Scientist: The target is a CdiI immunity protein domain-containing protein from Acidobacteriota, possibly just one domain of it.

Its sequence is: MTTNIPNAKPEITPANFPALRSFLRGYFHEDVADEYGTPVDAADQFCEDADGDERTAVANEWTLLMNLLQGRPLPEINQALIGKLGGAVRLNEEEIQQVSQIFARCLAVKPRKVANH

The starting design, a 63-residue minibinder, is: SDLKYIAMLGKAYDKNGVPRNALIAYDKKGKMQLIFEKEEIISFLEENGFEIDEKVLKFVAKQ

Here is the predicted structure of the unmutated complex.
């Protein structure tokens, strides 16, 4: 319980990223444009559709993947998303950044409340 | 309500490959930064308008 991630960096495999793989198959599929519009729209739709546990699991696995791939070139990121994890959507750098923000919002620390009556 | 960052609590590997609790923050352009040290996490949250509730305090205490 002291850590939620392995002591050694995990290989990027479906077994190690099961929630993210499920998201990629369900939302980042061949028909993303027809069903959702943009990949960013698809990620937004996922956050509306999913329950809290699913949102948390996907957001954590996406964030872990981005941490593992920090500093790597865009083709390597897309090889992980598509070749290793089974998505069908190639993202540009801006889309990766925007999707990352969407998943961070799923787990976001709340803004400070203003006093209300 | 127009925060400069979206911040989340999670786990990440530091520069030495050590898994640690981290504050993970994205600016409006999506640039990621990681903050691992308890006092720096608290300072970042306070300076940037985030609520520091029991969940945050428990998170940073788990080192």
């Amino acid at each position: 319980m002291t850590t939620n991630i392995p002591n050694a960096k995990p290989e990027i495999t479906p077994a190690n990223f099961p929630a993210l793989r499920s998201f990629l198959r369900g939302y980042f599929h061949e028909d993303v444009a027809d069903e959702y519009g943009t990949p960013v729209d698809a990620a937004d739709q996922f956050c509306e559709d999913a329950d809290g546990d699913e949102r948390t699991a996907v957001a954590n696995e996406w964030t872990l993947l981005m941490n593992l791939l920090q500093g790597r070139p865009l083709p390597e990121i897309n090889q992980a998303l598509i070749g290793k994890l089974g998505g069908a959507v190639r993202l540009n750098e801006e889309e990766i950044q925007q999707v990352s923000q969407i998943f961070a919002r799923c787990l976001a620390v709340k803004p400070r409340k203003v006093a209300n009556h | 309500s127009d925060l400069k960052y979206i911040a989340m609590l999670g786990k990440a590997y530091d520069k030495n490959g050590v898994p640690r609790n981290a504050l993970i923050a994205y600016d409006k352009k999506g640039k990621m930064q990681l903050i691992f040290e308890k006092e720096e996490i608290i300072s970042f949250l306070e300076e940037n308008g985030f609520e520091i509730d029991e969940k945050v305090l428990k998170f940073v205490a788990k080192q």

Where does the binder sit?

Colleague: Against the target's helices around T63 to L68 and Q97 to L107, and loops including N7 to P10 and A108 to R112. All structures here are models, and all binding outcomes are computed from them rather than measured.

Scientist: Take A to G at binder position 7 with D to N at 27. The old residues' backbones hydrogen-bond to target V109 and Q101, respectively. What is the net effect on binding?

Colleague: A predicted net loss. Both bonds survive, so the contacts don't explain it. Flexible glycine may loosen the strand, but either replacement could be responsible.

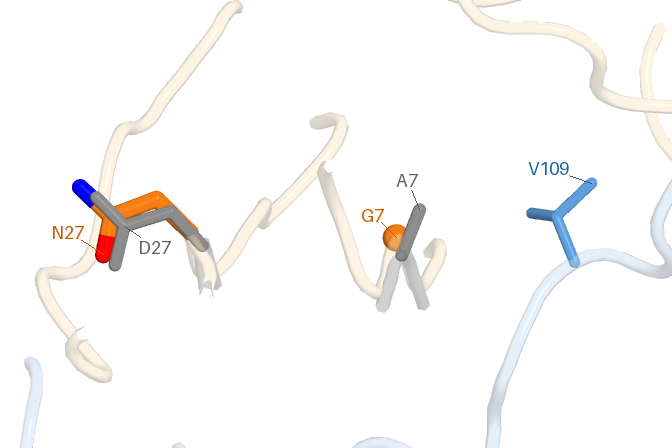
A to G at position 7 near target V109, with the old side chain gray, the new one orange and the target blue. Only one of the repeated predictions is pictured each time, with dashes for its possible hydrogen bonds; the text follows the consensus of the predictions, so the two can differ.

Scientist: Binder L9 rests against target V109. Is L to Q at position 9 deleterious?

Colleague: Yes, it is predicted to be. Glutamine only grazes target N60 and V109, probably giving up a useful hydrophobic contact.

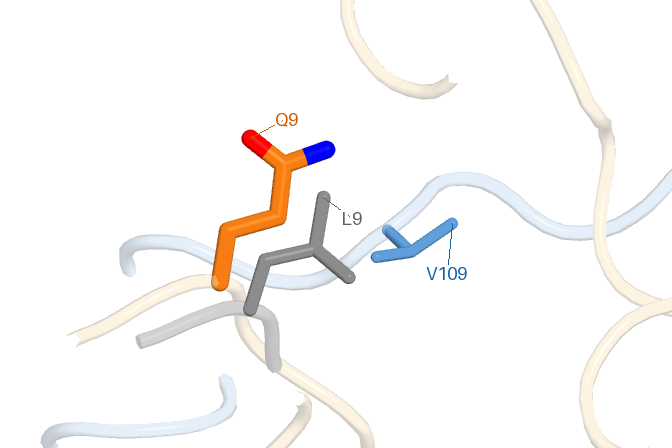
L to Q at position 9, with target V109.

Scientist: Binder Y13 nestles among target I5, A8, K9, P10, L64 and L68. It hydrogen-bonds to the target backbone at P6 and A8, and its own backbone bonds to N67. Is Y to K at position 13 better, worse or a tie?

Colleague: Far worse in the prediction, and the binder can't be placed reliably. A flexible, charged lysine presumably cannot fill the ring's largely hydrophobic niche.

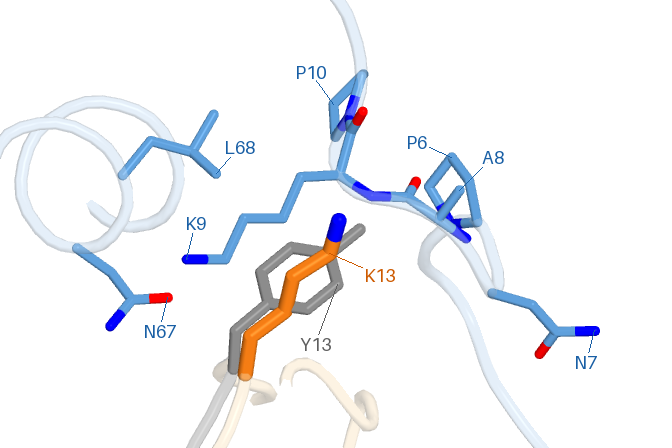
Y to K at position 13, overlaid on the earlier pose, with target P6 to P10, N67 and L68.

Scientist: Imagine only A to M at position 7, where the backbone pairs with target V109. How would affinity compare?

Colleague: Predicted affinity is lower. That pairing holds and binder F50 gains target P111, but binder E51 loses its backbone bond to target K110. The added bulk may displace that loop.

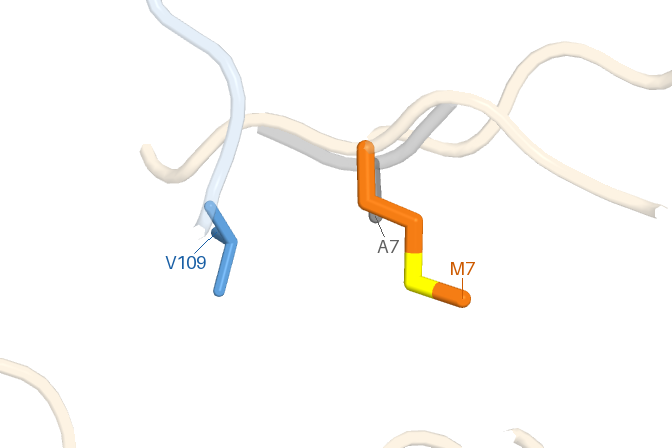
A to M at position 7, with target V109.

Scientist: Binder I24, on the second strand, touches target T63. Does I to V at position 24 hurt or help?

Colleague: It helps predicted binding, so this variant becomes the current lead. Valine still touches T63, while binder M8 gains target A59 and binder L34 gains target N67. The smaller side chain may let the sheet settle closer.

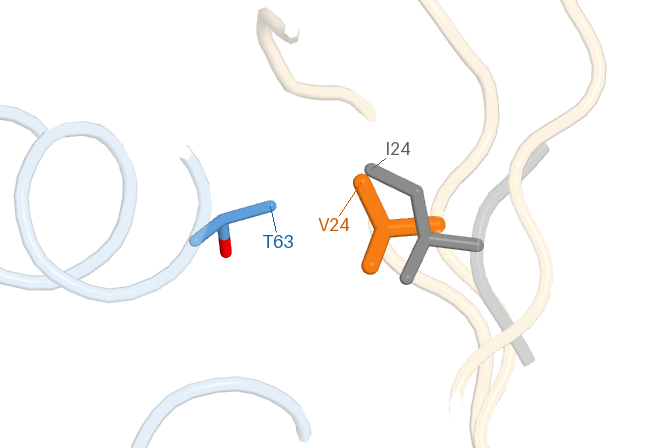
I to V at position 24, with target T63.

Scientist: I'm considering ordering L to I at position 3 with A to V at 7. L3 touches target P111, and A7 bonds to target V109. Better or worse than the current lead?

Colleague: Predicted binding drops sharply. Both contacts persist and valine also presses on V109, but binder K28 and E46 lose backbone bonds to target Q101 and R112. Crowding at 7 is plausible, though not isolated.

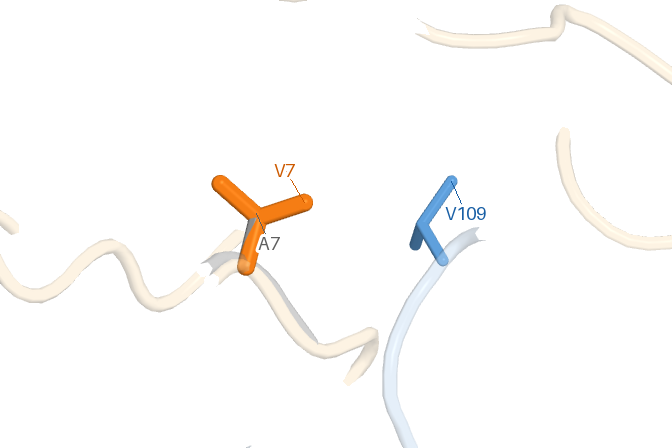
A to V at position 7, with target V109.

Scientist: Binder M8, on the first strand, contacts target A59, A104 and L107. What is the net effect of M to L at position 8?

Colleague: A large computed loss. Leucine keeps A104 and L107 but misses A59. Its shorter reach may matter in this version of the binder.

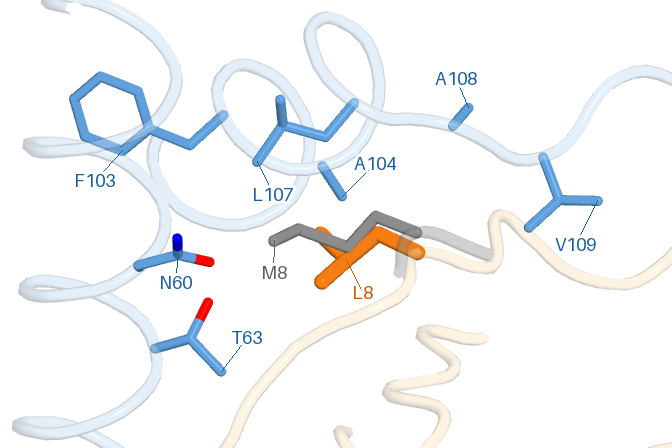
M to L at position 8, with target T63, A104 and L107.

Scientist: Is A to F at position 7 with G to K at 30 deleterious? A7 pairs with target V109, while G30, on the third strand, skims target Q97 and Q101.

Colleague: Yes, strongly so in the prediction, with no dependable binding arrangement. The ring may not fit at 7, though the lysine could contribute.

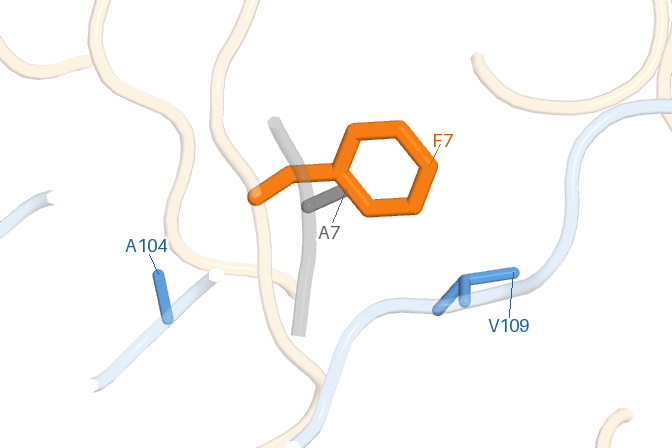
A to F at position 7, overlaid on the earlier pose, with target A104 and V109.

Scientist: In the current lead, Y13 touches target P10, L64 and L68 and bonds to N67. Would you tag Y to W at position 13 better, worse or a tie?

Colleague: Far worse, as modelled. Tryptophan keeps only P10 and L64, and binder K28 and M32 lose their holds on target Q101 and M66. The larger ring seems to fit poorly, so being aromatic isn't enough.

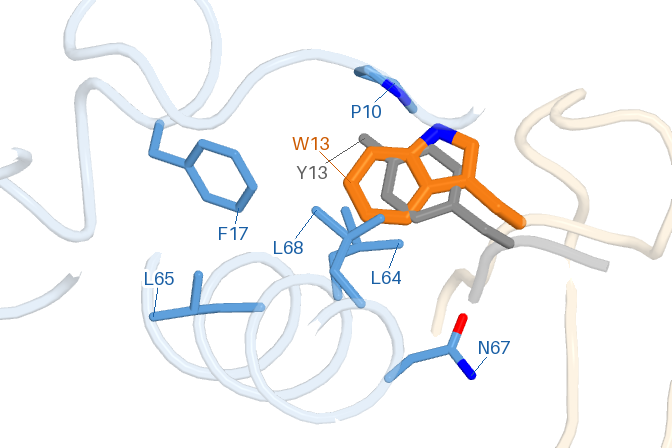
Y to W at position 13, with target P10, L64, N67 and L68.

Scientist: Imagine M to L at position 8 with A to M at 12. M8 contacts target A59, A104 and L107, while A12, on the same strand, hardly reaches target L64 and N67. How would affinity compare?

Colleague: Predicted affinity is higher, and both replacements join the current lead. L8 again misses A59, but M12 lies against target T63 and N67. Binder L34 loses N67, while binder M32 gains a backbone bond to target Q70. Since leucine alone fares badly, the gain points to M12, whose longer side chain probably fills space that alanine leaves empty.

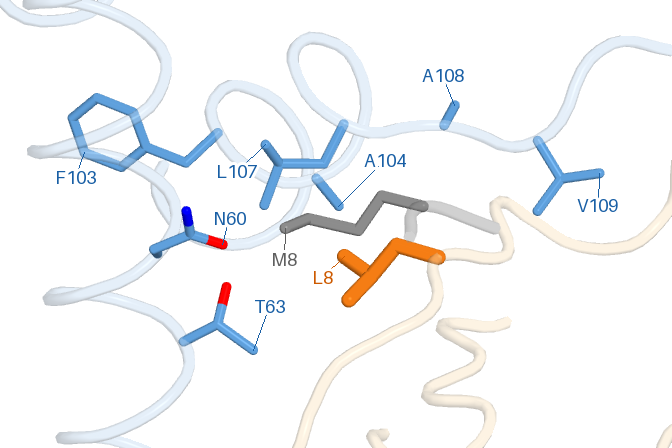
M to L at position 8, with target T63, A104 and L107.

Scientist: On this lead, where L9 still touches target V109, does L to Q at position 9 hurt or help?

Colleague: It hurts predicted binding greatly. Glutamine contacts target N60 and T63 and hydrogen-bonds to N60's backbone, but the binder shifts and its I6 leaves target Q101 and A104. The new bond apparently cannot repay the lost packing.

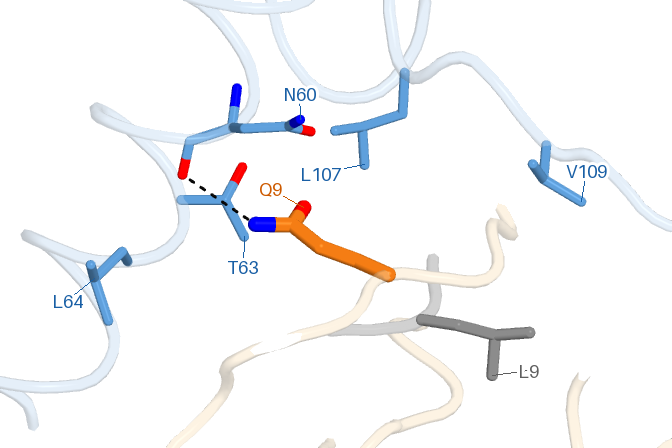
L to Q at position 9, with target N60, T63 and V109.

Scientist: Suppose I order I to V at position 6 with Y to F at 13. I6 touches target Q101, A104 and R105. Y13 has its starting contacts here, including bonds to target P6 and A8. Better or worse?

Colleague: Binding is expected to be far worse. Valine loses Q101. Phenylalanine, lacking the hydroxyl, loses those bonds along with contact with target I5 and A8. Either trimmed side chain could account for the drop.

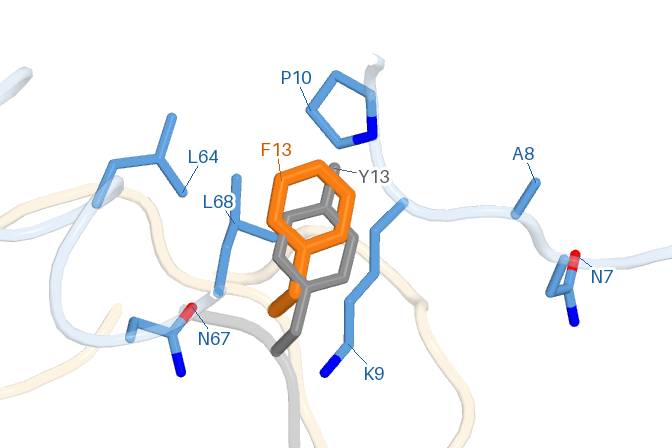
Y to F at position 13, with target N7 to P10, L64, N67 and L68.

Scientist: What is the net effect of K to D at position 4 with P to E at 19? K4, in a loop, has no lasting target contact. P19, on the second strand, touches target I5 and N7.

Colleague: A predicted net gain, making this the current lead. Neither new residue holds onto the target, though binder S1 now touches target P111. The contacts explain little. Added negative charge might suit the site's lysines and arginines, but neither replacement can be credited alone.

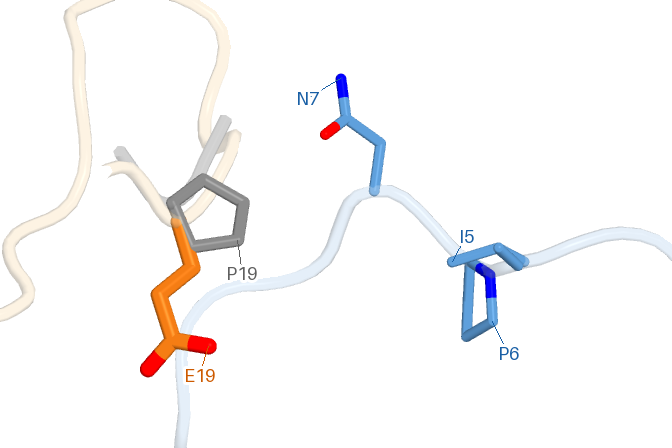
P to E at position 19, with target I5, P6 and N7.

Scientist: Is L to Q at position 9 with L to F at 34 deleterious? L9 meets target V109, and L34, on the third strand, brushes target N67 and Q70.

Colleague: Yes, severely, by prediction. Q9 bonds to target N60, and F34 covers target T63, M66, N67 and Q70. But the binder shifts, pulling its S1 and L3 off target P111 and its I6 off target Q101. Those losses may outweigh the gains.

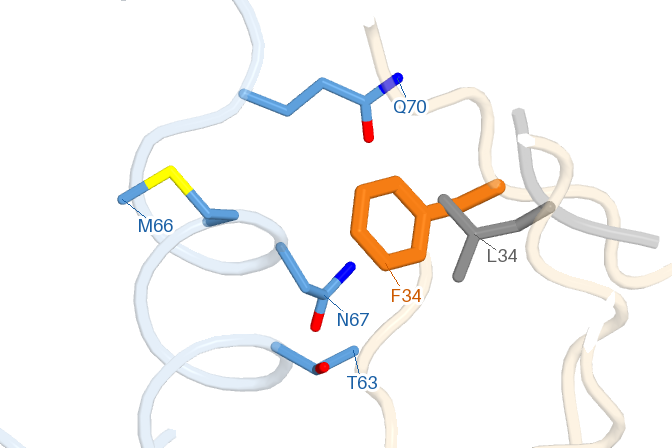
L to F at position 34, with target T63, M66, N67 and Q70.

Scientist: And L to F at position 34 alone, starting from that same light contact: better, worse or a tie?

Colleague: Far worse, as computed. The ring engages target T63, N67 and Q70, but the binder again shifts and loses the same P111 and Q101 contacts. Bulk here seems enough to lever it out of place.

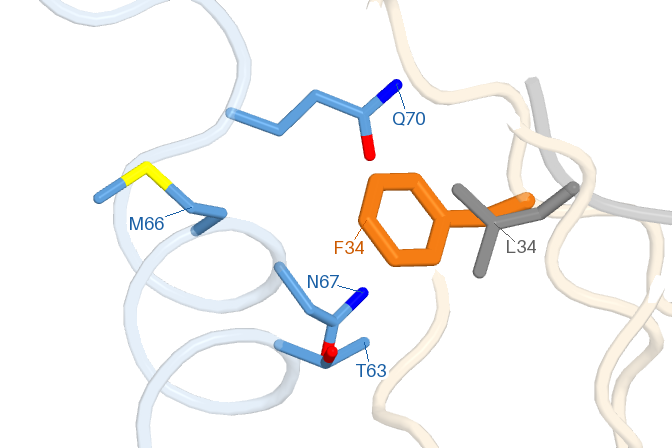
L to F at position 34, with target T63, M66, N67 and Q70.

Scientist: Imagine L to Q at position 9 with K to E at 15. L9 touches target V109, while K15 sits in a loop without a consistent target partner. How would affinity compare?

Colleague: Predicted affinity is much lower. Q9 only skims target N60 and L64, E15 finds no partner, and the binder moves, its L8 losing target T63 and its M32 losing target N67 and Q70. Glutamine is the likelier cause, given how it fares alone.

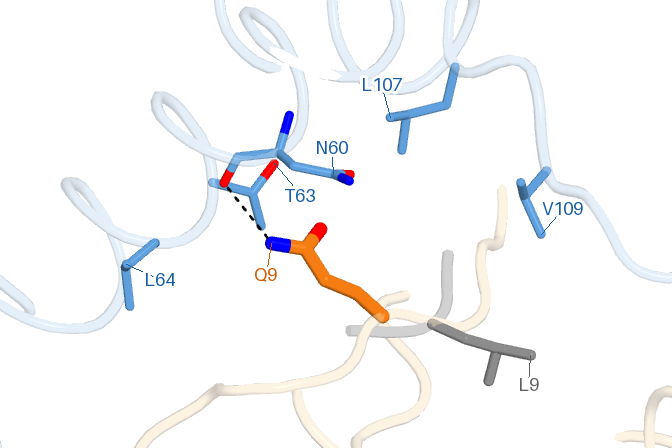
L to Q at position 9, with target N60, L64 and V109.

Scientist: Does A to V at position 7 with L to F at 34 hurt or help? A7 pairs with target V109, and L34 lightly meets target N67 and Q70.

Colleague: It hurts badly in the prediction, and the binder's placement is too uncertain to read contacts from. F34 is already unfavorable alone, so valine's share is unknown.

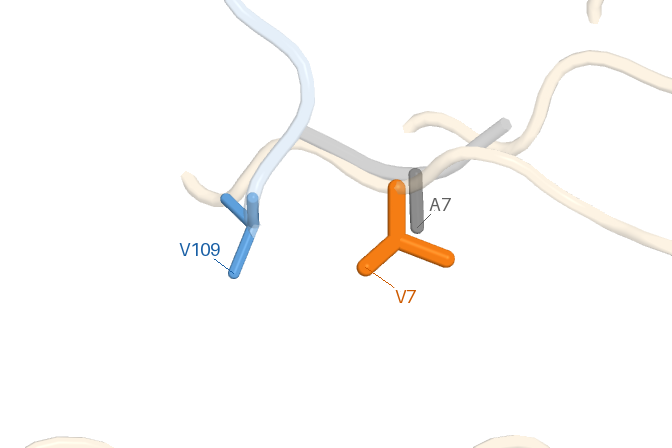
A to V at position 7, with target V109.

Scientist: I'm weighing L to G at position 45 with F to Y at 50. L45, in the binder's helix, grazes target V109 and R112, and F50, in the following loop, leans on V109. Better or worse?

Colleague: Predicted binding is far worse. The binder sits differently, with Y50 against target I5 and G45 making no lasting contact. Glycine may weaken the helix, or the added hydroxyl may suit V109's surroundings poorly.

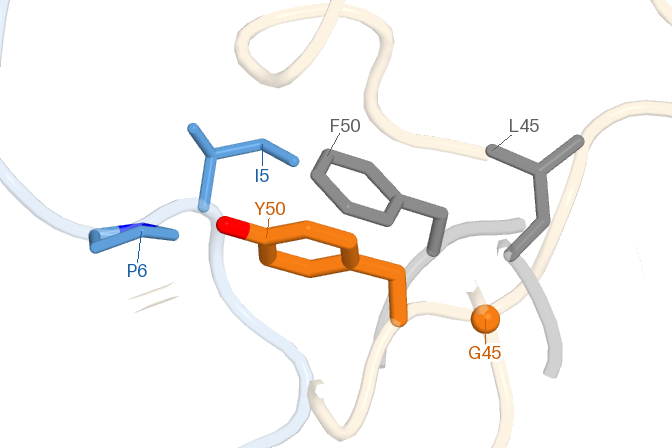
L to G at position 45 and F to Y at 50, with the old binder overlaid on the new pose beside target I5 and P6.

Scientist: What is the net effect of A to V at position 7 with L to Q at 9? Both old residues engage target V109, through backbone and side chain respectively.

Colleague: A large predicted loss. V7 loses the backbone bond and scarcely reaches V109, Q9 has no stable partner, and the shifted binder gives up contacts with target P111, Q101 and T63. The pair probably undoes the strand's grip on V109.

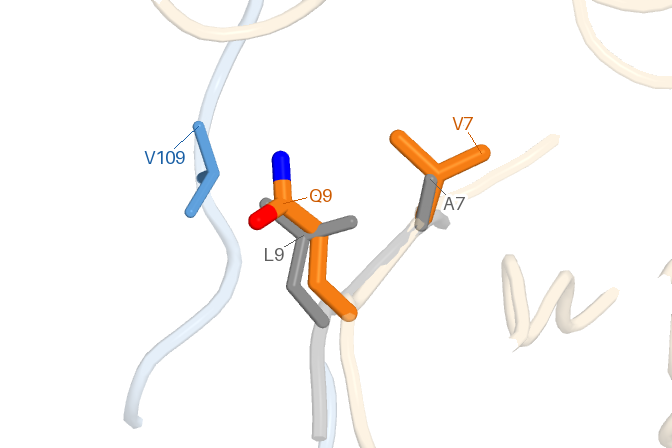
A to V at position 7 and L to Q at 9, with target V109.

Scientist: Which design is best overall?

Colleague: The current lead, carrying K to D at position 4, M to L at 8, A to M at 12, P to E at 19 and I to V at 24. It is predicted to bind far better than the start, with a confidently modelled interface.

Its sequence is: SDLDYIALLGKMYDKNGVERNALVAYDKKGKMQLIFEKEEIISFLEENGFEIDEKVLKFVAKQ

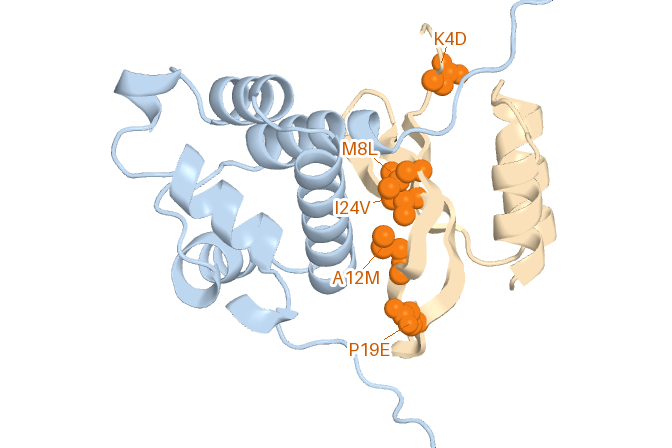
The whole final complex, with the target pale blue, the binder pale orange and side chains that differ from the start as orange spheres.

Scientist: So what does this target want from a binder?

Colleague: The predictions favor a largely hydrophobic first strand. Binder I6 lies against target Q101, A104 and R105, while a small alanine at 7 and a leucine at 9 hold target V109. Methionine at 12 reaches target T63, L64 and N67, and leucine at 8 is favored only alongside it. Tyrosine at 13 fits between target P10, L64 and L68, although its hydroxyl bonds don't appear in the final model.

Around that strand, they favor valine at 24 against target T63 and the acidic pair at 4 and 19, taken together. Backbone bonds also carry the interface, from binder D27 and K28 to target Q101, and from binder E46, G49 and E51 to the target's K110 to R112 loop.

They disfavor bulk at 7, glutamine at 9, lysine or tryptophan at 13 and phenylalanine at 34, as well as the paired replacements at 6 and 13 and at 45 and 50. In these models, new local contacts don't pay when they come with a shift that breaks contacts elsewhere.